The target is the probable glycine cleavage system H protein 2 of Sulfurisphaera tokodaii.

Target sequence: MANVSNCEIPENLLYFIEGKNTVWAKQEAPDVIVVGITDIAQTMAGKVVKVRLKKKGTKVERGKPVATMESGKWAGPVPAPASGEIIDVNPDVEKNPVLVNQDPYGKGWLVKMKVNNPEELKQLVTGSAAVSKLTELINSEKLQCKRL

Starting minibinder sequence: DDDDYYDVILIFRDENGRLQRVRKRFDFDDFFRDVRDYLEREGVKENDKVLVVFDSGIVYGALLSDISDYGIRSMVMSFVEDKDLEEITEKFFR

Predicted complex (target, then binder):
Amino acid sequence: MANVSNCEIPENLLYFIEGKNTVWAKQEAPDVIVVGITDIAQTMAGKVVKVRLKKKGTKVERGKPVATMESGKWAGPVPAPASGEIIDVNPDVEKNPVLVNQDPYGKGWLVKMKVNNPEELKQLVTGSAAVSKLTELINSEKLQCKRL
Amino acid sequence: DDDDYYDVILIFRDENGRLQRVRKRFDFDDFFRDVRDYLEREGVKENDKVLVVFDSGIVYGALLSDISDYGIRSMVMSFVEDKDLEEITEKFFR
């Protein structure tokens, strides 16, 4: 577990890093991922007050939203890190959106996806490369992470 | 029935400087891009103020330049239930 300016960056996750929207993917099977937002993203967003999730069974293209969030500083999409189908959704985050802030890598998970083409996951960033790219973002934003 | 839509109220000054309040429905997938595109067509410029009123009751105040495919980076958040929308509008566009 890397930690930069109090921002946790698990090194065993895959990351979709497109500007400030940083999304993690945890591979649970060759073609199954769990998706959420990073400690960096939840800190930058502030307290999340509304989460809207795509429904189970929905097909989503890479880069299109699996969810949207409304917070004190930001309203925006959570992009799909790969093309696939939503196979599970977290009912707890819709009922209690602050879970995204409190436990972004655990209870704050958003959806699970069955990925159309698992080779697409190789486009995501992981390990030391992910830590390096996310550190650049942390530094450019002068970010100090915190959890609620 | 597909509930992949956002209903919003947009408040902005048009190309003639007149304050407009419009109710719009946009698709979930391209909402933030489509909001920005609509406002541009209505004459809103990069440094012009916009209020975006979500059906949740949350109101975001932003510049057009703060609205993109990546979302709305707000200058101020308010709740309609906490305040009169007319009051929020008057203060933001002052």

All structures and binding effects described here are computational predictions of the interface, not measurements.

The first trial introduces Tyr70→Asp + Met77→Arg into the starting binder, which serves as the initial working design. Tyr70, in a loop, lies against target Glu18 and hydrogen-bonds through its backbone to target Trp74, while the strand residue Met77 rests on target Gly72. Placed in the working design, the pair leaves predicted binding about where it was and is not retained. Asp70 keeps the backbone bond and adds another to target Asn21. Arg77 finds no lasting partner, but binder Ser78 bonds to the backbone of target Gly72, so new hydrogen bonds may offset the lost packing.

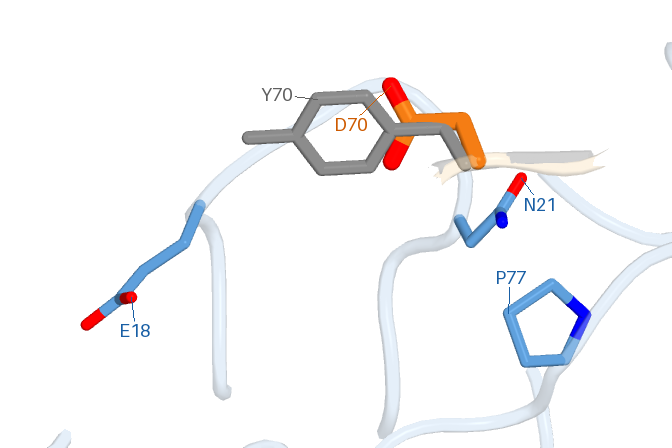
Tyr70→Asp near target Glu18, Asn21 and Pro77, with the old side chain in gray, the new one in orange and target residues in blue. The close-ups each come from a single predicted structure, whose polar contacts are dashed; the discussion ignores those that don't recur across predictions.

Asp29→Ala + Asp30→Val alters two adjacent loop residues of the binder. Asp29 forms a salt bridge with target Lys54 and lies against Pro65, and Asp30 pairs with target Lys64. Binding is predicted to weaken relative to the working design, and the pair is discarded. Ala29 only grazes Pro65, Val30 makes no stable contact, and binder Tyr60 loses its packing against target Ser71. The likely cost is the removal of two negative charges from a lysine-rich patch, although their separate shares are unknown.

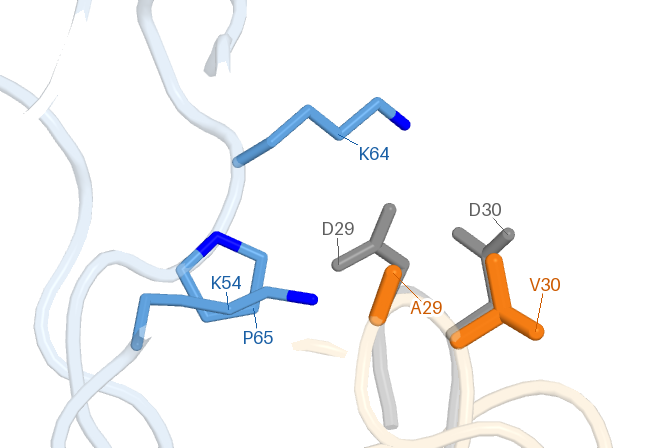
Asp29→Ala + Asp30→Val beside target Lys54, Lys64 and Pro65.

The next trial combines Phe32→Val + Tyr60→Phe. On the binder's first helix, Phe32 covers target Ala75, Gly76 and Pro77. The strand residue Tyr60 lies across target Glu70, Ser71, Trp74 and Ala75 and hydrogen-bonds to the Ser71 backbone. The variant's predicted affinity sinks below that of the working design, which is kept. Val32 no longer holds contact with the target, and Phe60, lacking the hydroxyl, loses the hydrogen bond and settles over target residues Gly72 through Ala75. Valine is probably too short to cover the small residues beneath it, but either mutation could contribute.

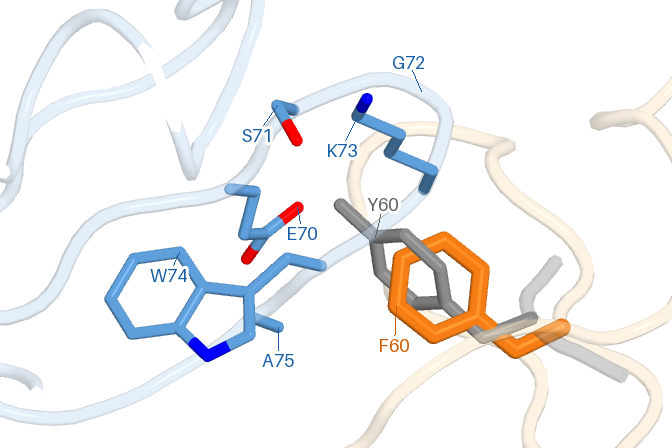
Tyr60→Phe with target residues Glu70 through Ala75.

Ile58→His + Tyr60→Val changes the same tyrosine together with its strand neighbour Ile58, which contacts target Val49 and Glu70. The predicted outlook for binding is neutral, and the working design stands. His58 stays against Val49 and hydrogen-bonds to Glu70, Val60 loses steady contact with the target, and binder Phe28 gains packing against target Arg52. Either the Tyr60 ring matters less than its contacts suggest or these gains compensate for it.

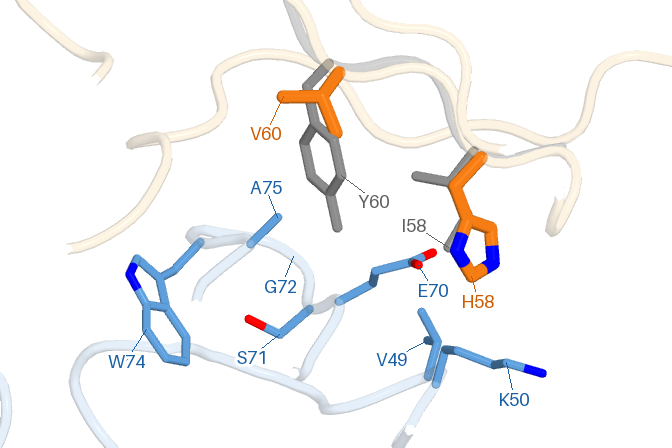
Ile58→His + Tyr60→Val near target Val49, Glu70, Ser71, Trp74 and Ala75.

Phe32→Tyr + Tyr60→Phe adds a hydroxyl to the ring over target Ala75, Gly76 and Pro77 and removes the one bonded to target Ser71. In the working design, this exchange shifts predicted binding unfavourably and is dropped. Tyr32 preserves its packing and gains a hydrogen bond to the Gly76 backbone, whereas Phe60 retains only target Trp74 and Ala75. Burying a hydroxyl at position 32 may be costly, or phenylalanine may suit position 60 poorly. The contacts do not decide the matter, particularly since Val60 was tolerated alongside His58.

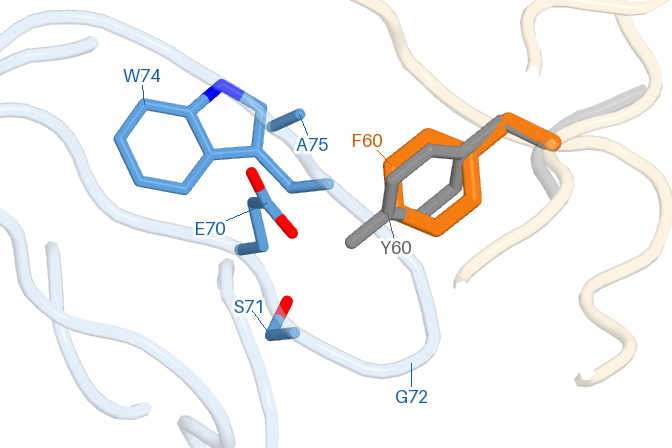
Tyr60→Phe with target Glu70, Ser71, Gly72, Trp74 and Ala75.

Arg73→Glu + Met75→Glu falls in a binder loop where Arg73 brushes target Lys20 and Lys73 and Met75 has no consistent partner. Predicted binding improves, and this variant becomes the working design. Glu73 forms a salt bridge with Lys20, while Glu75 lies at the margin of target Gly72 and Lys73. Binder Val76 now packs against Gly72 and makes a backbone hydrogen bond with it, as Met77 leaves that residue. Tyr60 gives up its packing on target Ser71, and Phe28 picks up target Arg52. Turning a positive loop negative beside two lysines plausibly explains the gain, which belongs to the pair as a whole.

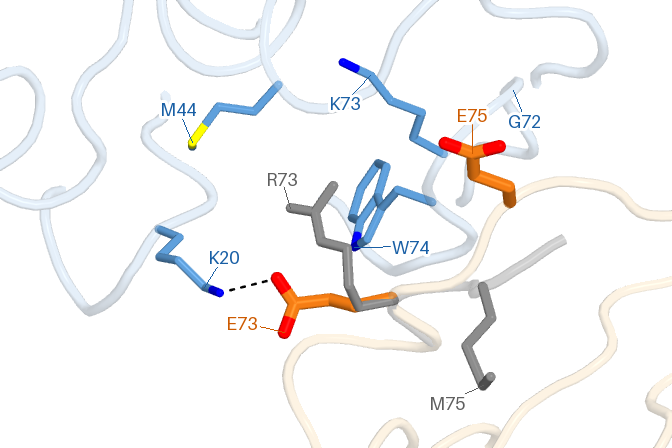
Arg73→Glu + Met75→Glu near target Lys20, Gly72, Lys73 and Trp74.

Asp1→Ser replaces the binder's N-terminal residue, which has no persistent contact with the target. Affinity is expected to stay level with the working design, and the mutation is not adopted. Ser1 is equally unengaged, suggesting that this position contributes little.

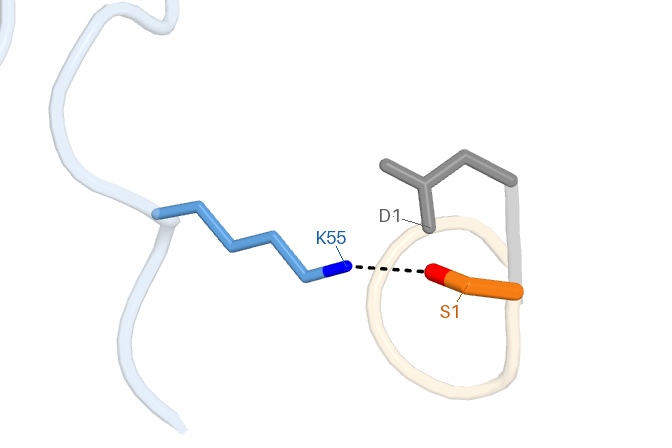
Asp1→Ser with target Lys55.

Tyr70→Ile + Ser74→Phe is tested next. In the working design, Tyr70 lies against target Lys20, Asn21 and Trp74 and keeps its backbone bond to Trp74, while the loop residue Ser74 shares a backbone hydrogen bond with target Lys73. The computed outlook for binding is negative, so the pair is set aside. Ile70 retains the backbone bond but packs only against Asn21. Phe74 loses its bond and merely skims target Gly72 and Lys73, and binder Asp3 loses its salt bridge to target Lys55. A bulky ring may keep the two backbones from pairing, although the effect is not isolated here.

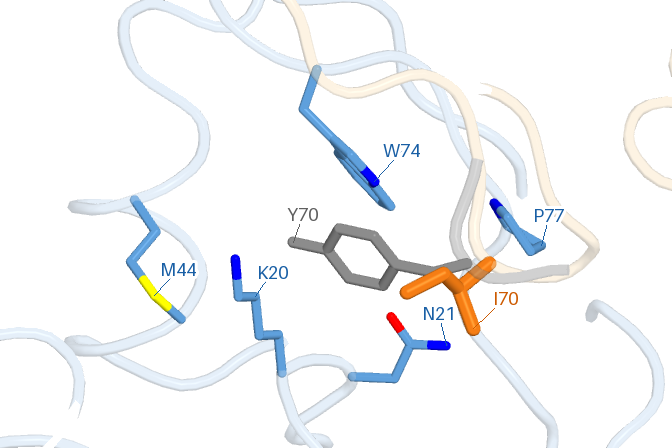
Tyr70→Ile near target Lys20, Asn21, Trp74 and Pro77.

Ser74→Arg changes only the serine whose backbone pairs with target Lys73. Introduced into the working design, it moves predicted binding in an unfavourable direction and is rejected. The backbone bond again disappears, leaving Arg74 in glancing contact with target Gly72, Lys73 and Trp74. As with phenylalanine, size is a likely cause, perhaps compounded by a positive charge beside a lysine.

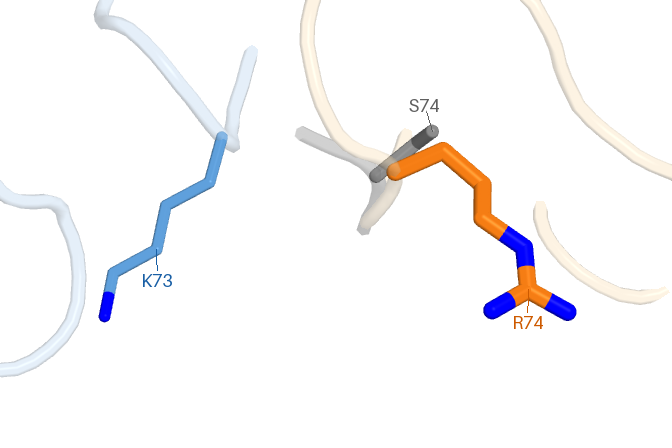
Ser74→Arg beside target Lys73.

Tyr70→Glu removes the ring that contacts target Lys20, Asn21 and Trp74. Predicted binding is essentially unchanged, and the working design remains in place. Glu70 of the binder loses all this packing but keeps the backbone bond to Trp74. Together with the aspartate variant, this suggests that the position does not require an aromatic side chain.

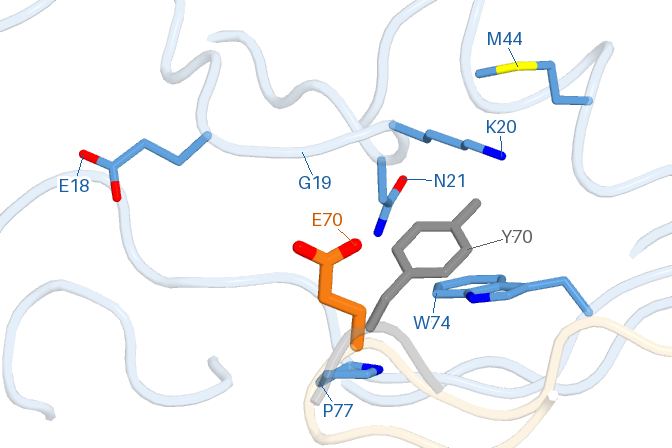
Tyr70→Glu near target Glu18, Lys20, Asn21 and Trp74.

Ile58→Lys + Ile72→Met replaces the isoleucine against target Val49 and Glu70 and a loop isoleucine whose backbone pairs with target Ala75. Modelled affinity falls far below that of the working design, and neither mutation is kept. Lys58 only skirts target Val49, Glu70 and Ser71, forming no salt bridge despite the nearby acid. Met72 preserves its backbone bond, but the one between binder Val76 and target Gly72 is lost. A poorly accommodated lysine or a shifted loop could each be responsible.

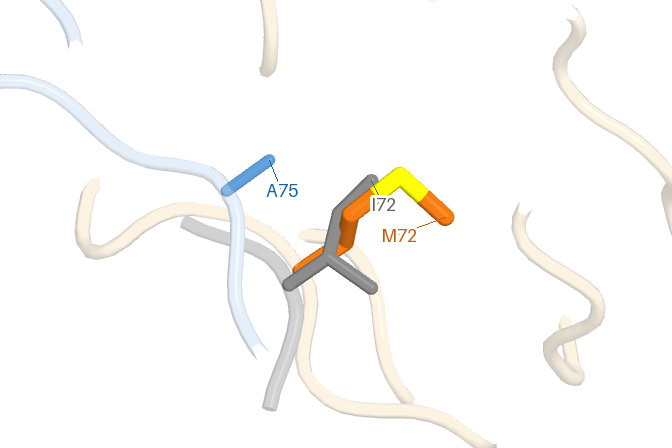
Ile72→Met beside target Ala75.

Ile58→Ser + Ser74→Gly shortens both the side chain against target Val49 and Glu70 and the residue paired with target Lys73. The predicted effect on binding is neutral, and the working design is unaltered. Ser58 hydrogen-bonds to target Glu70, as histidine did, and binder Tyr60 packs against the same glutamate. Gly74 keeps its backbone bond. Position 58 thus appears able to trade packing for a hydrogen bond, and position 74 seems to need a small residue rather than serine specifically.

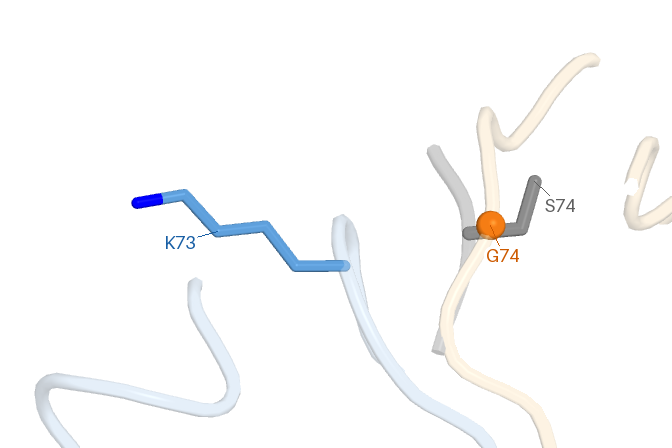
Ser74→Gly beside target Lys73.

Asp4→Tyr + Asp29→Arg replaces two acidic loop residues. Asp4 now makes only slight contact with target Arg52, while Asp29 bridges to target Lys54 and rests on Pro65. Together the mutations shift predicted binding sharply for the worse and are discarded. Tyr4 lies against target Lys54 and Lys55, but binder Asp3 loses its hold on Lys55 and binder Tyr5 its backbone bond to Arg52. Arg29 reaches target Glu61 while pressing against the like-charged Lys64. The new salt bridge probably cannot repay this repulsion and the lost ion pairs.

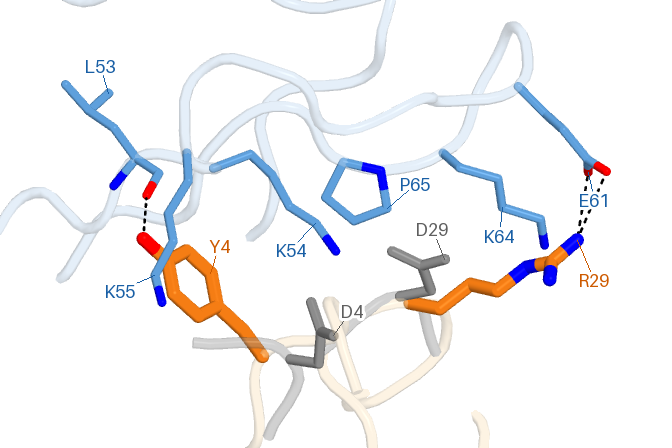
Asp4→Tyr + Asp29→Arg near target Lys54, Lys55, Glu61, Lys64 and Pro65.

Asp29→His changes the partner of target Lys54 and Pro65 on its own. Binding is predicted to be far weaker than in the working design, which is retained. His29 leaves both residues and lies against target Lys64, and binder Ile58 slips off target Val49. Binder Asp4 takes up a salt bridge with Lys54, apparently without rescuing the interface. In agreement with the alanine and arginine variants, this points to a need for a carboxylate at position 29.

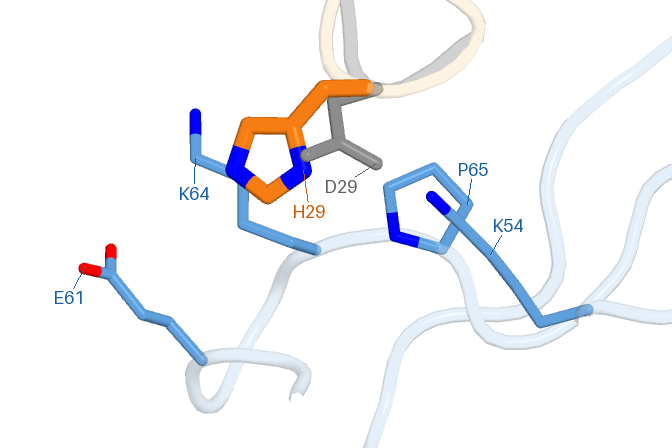
Asp29→His near target Lys54, Glu61, Lys64 and Pro65.

Phe32→Ser + Tyr70→Leu removes the rings lying on target Ala75, Gly76 and Pro77 and on target Lys20, Asn21 and Trp74, respectively. The variant's expected affinity drops below that of the working design, and it is not pursued. Ser32 scarcely reaches Pro77, Leu70 keeps only its backbone bond, and binder Asp29 loses its packing against target Pro65. Because Tyr70→Glu shed the same packing without a clear penalty, the loss of Phe32 is the likelier cause.

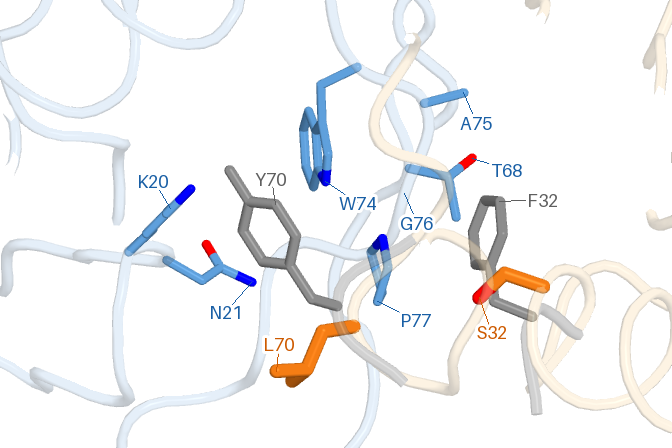
Phe32→Ser + Tyr70→Leu near target Lys20, Asn21 and Trp74 through Pro77.

Tyr6→Ile lies on the binder's first strand, where the tyrosine both packs against and hydrogen-bonds to target Thr68. The predicted outlook for binding is positive, and the variant becomes the working design. Ile6 gives up the hydrogen bond but packs against both Thr68 and target Arg52, while binder Tyr5 loses its backbone bond to Arg52. A compact, β-branched side chain suits a strand and may fit better between the threonine and the aliphatic part of the arginine.

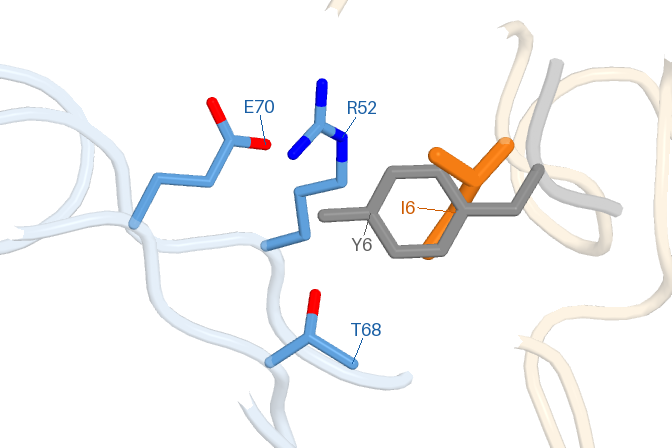
Tyr6→Ile with target Arg52, Thr68 and Glu70.

The best design overall carries Tyr6→Ile + Arg73→Glu + Met75→Glu. It is predicted to bind better than the starting design, and its interface is modelled with confidence.

Final sequence: DDDDYIDVILIFRDENGRLQRVRKRFDFDDFFRDVRDYLEREGVKENDKVLVVFDSGIVYGALLSDISDYGIESEVMSFVEDKDLEEITEKFFR

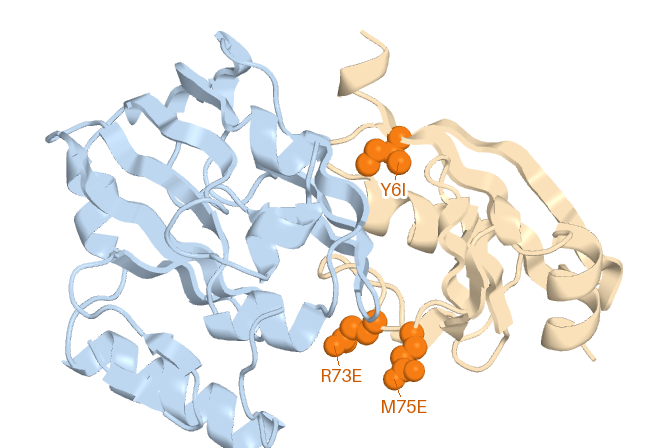
The final complex, with the target in pale blue, the binder in pale orange and the side chains that differ from the start as orange spheres.

The predictions favour a binder that meets this target's basic residues with acidic ones. The clearest case is binder Asp29 against target Lys54. It is accompanied by Asp30 against Lys64, Asp3 against Lys55, Asp55 against Arg52 and Glu73, introduced together with Glu75, against Lys20. Nonpolar packing comes from binder Ile6 on target Arg52 and Thr68, from Phe32 over target Ala75 through Pro77, and from the untested Phe28 and Phe54.

Binder positions 70, 72, 74 and 76 hydrogen-bond through their backbones to target residues Gly72 through Ala75, and the models favour a small side chain at position 74, where serine or glycine preserves the bond. Position 70 accepts tyrosine or an acid, and position 58 appears to accept isoleucine or a hydrogen-bonding partner for target Glu70. The need for binder Tyr60 remains unresolved. The predictions argue against losing the acid at position 29 or adding bulk at position 74 and, on the less direct evidence of paired mutations, against replacing Phe32 or combining Lys58 with Met72.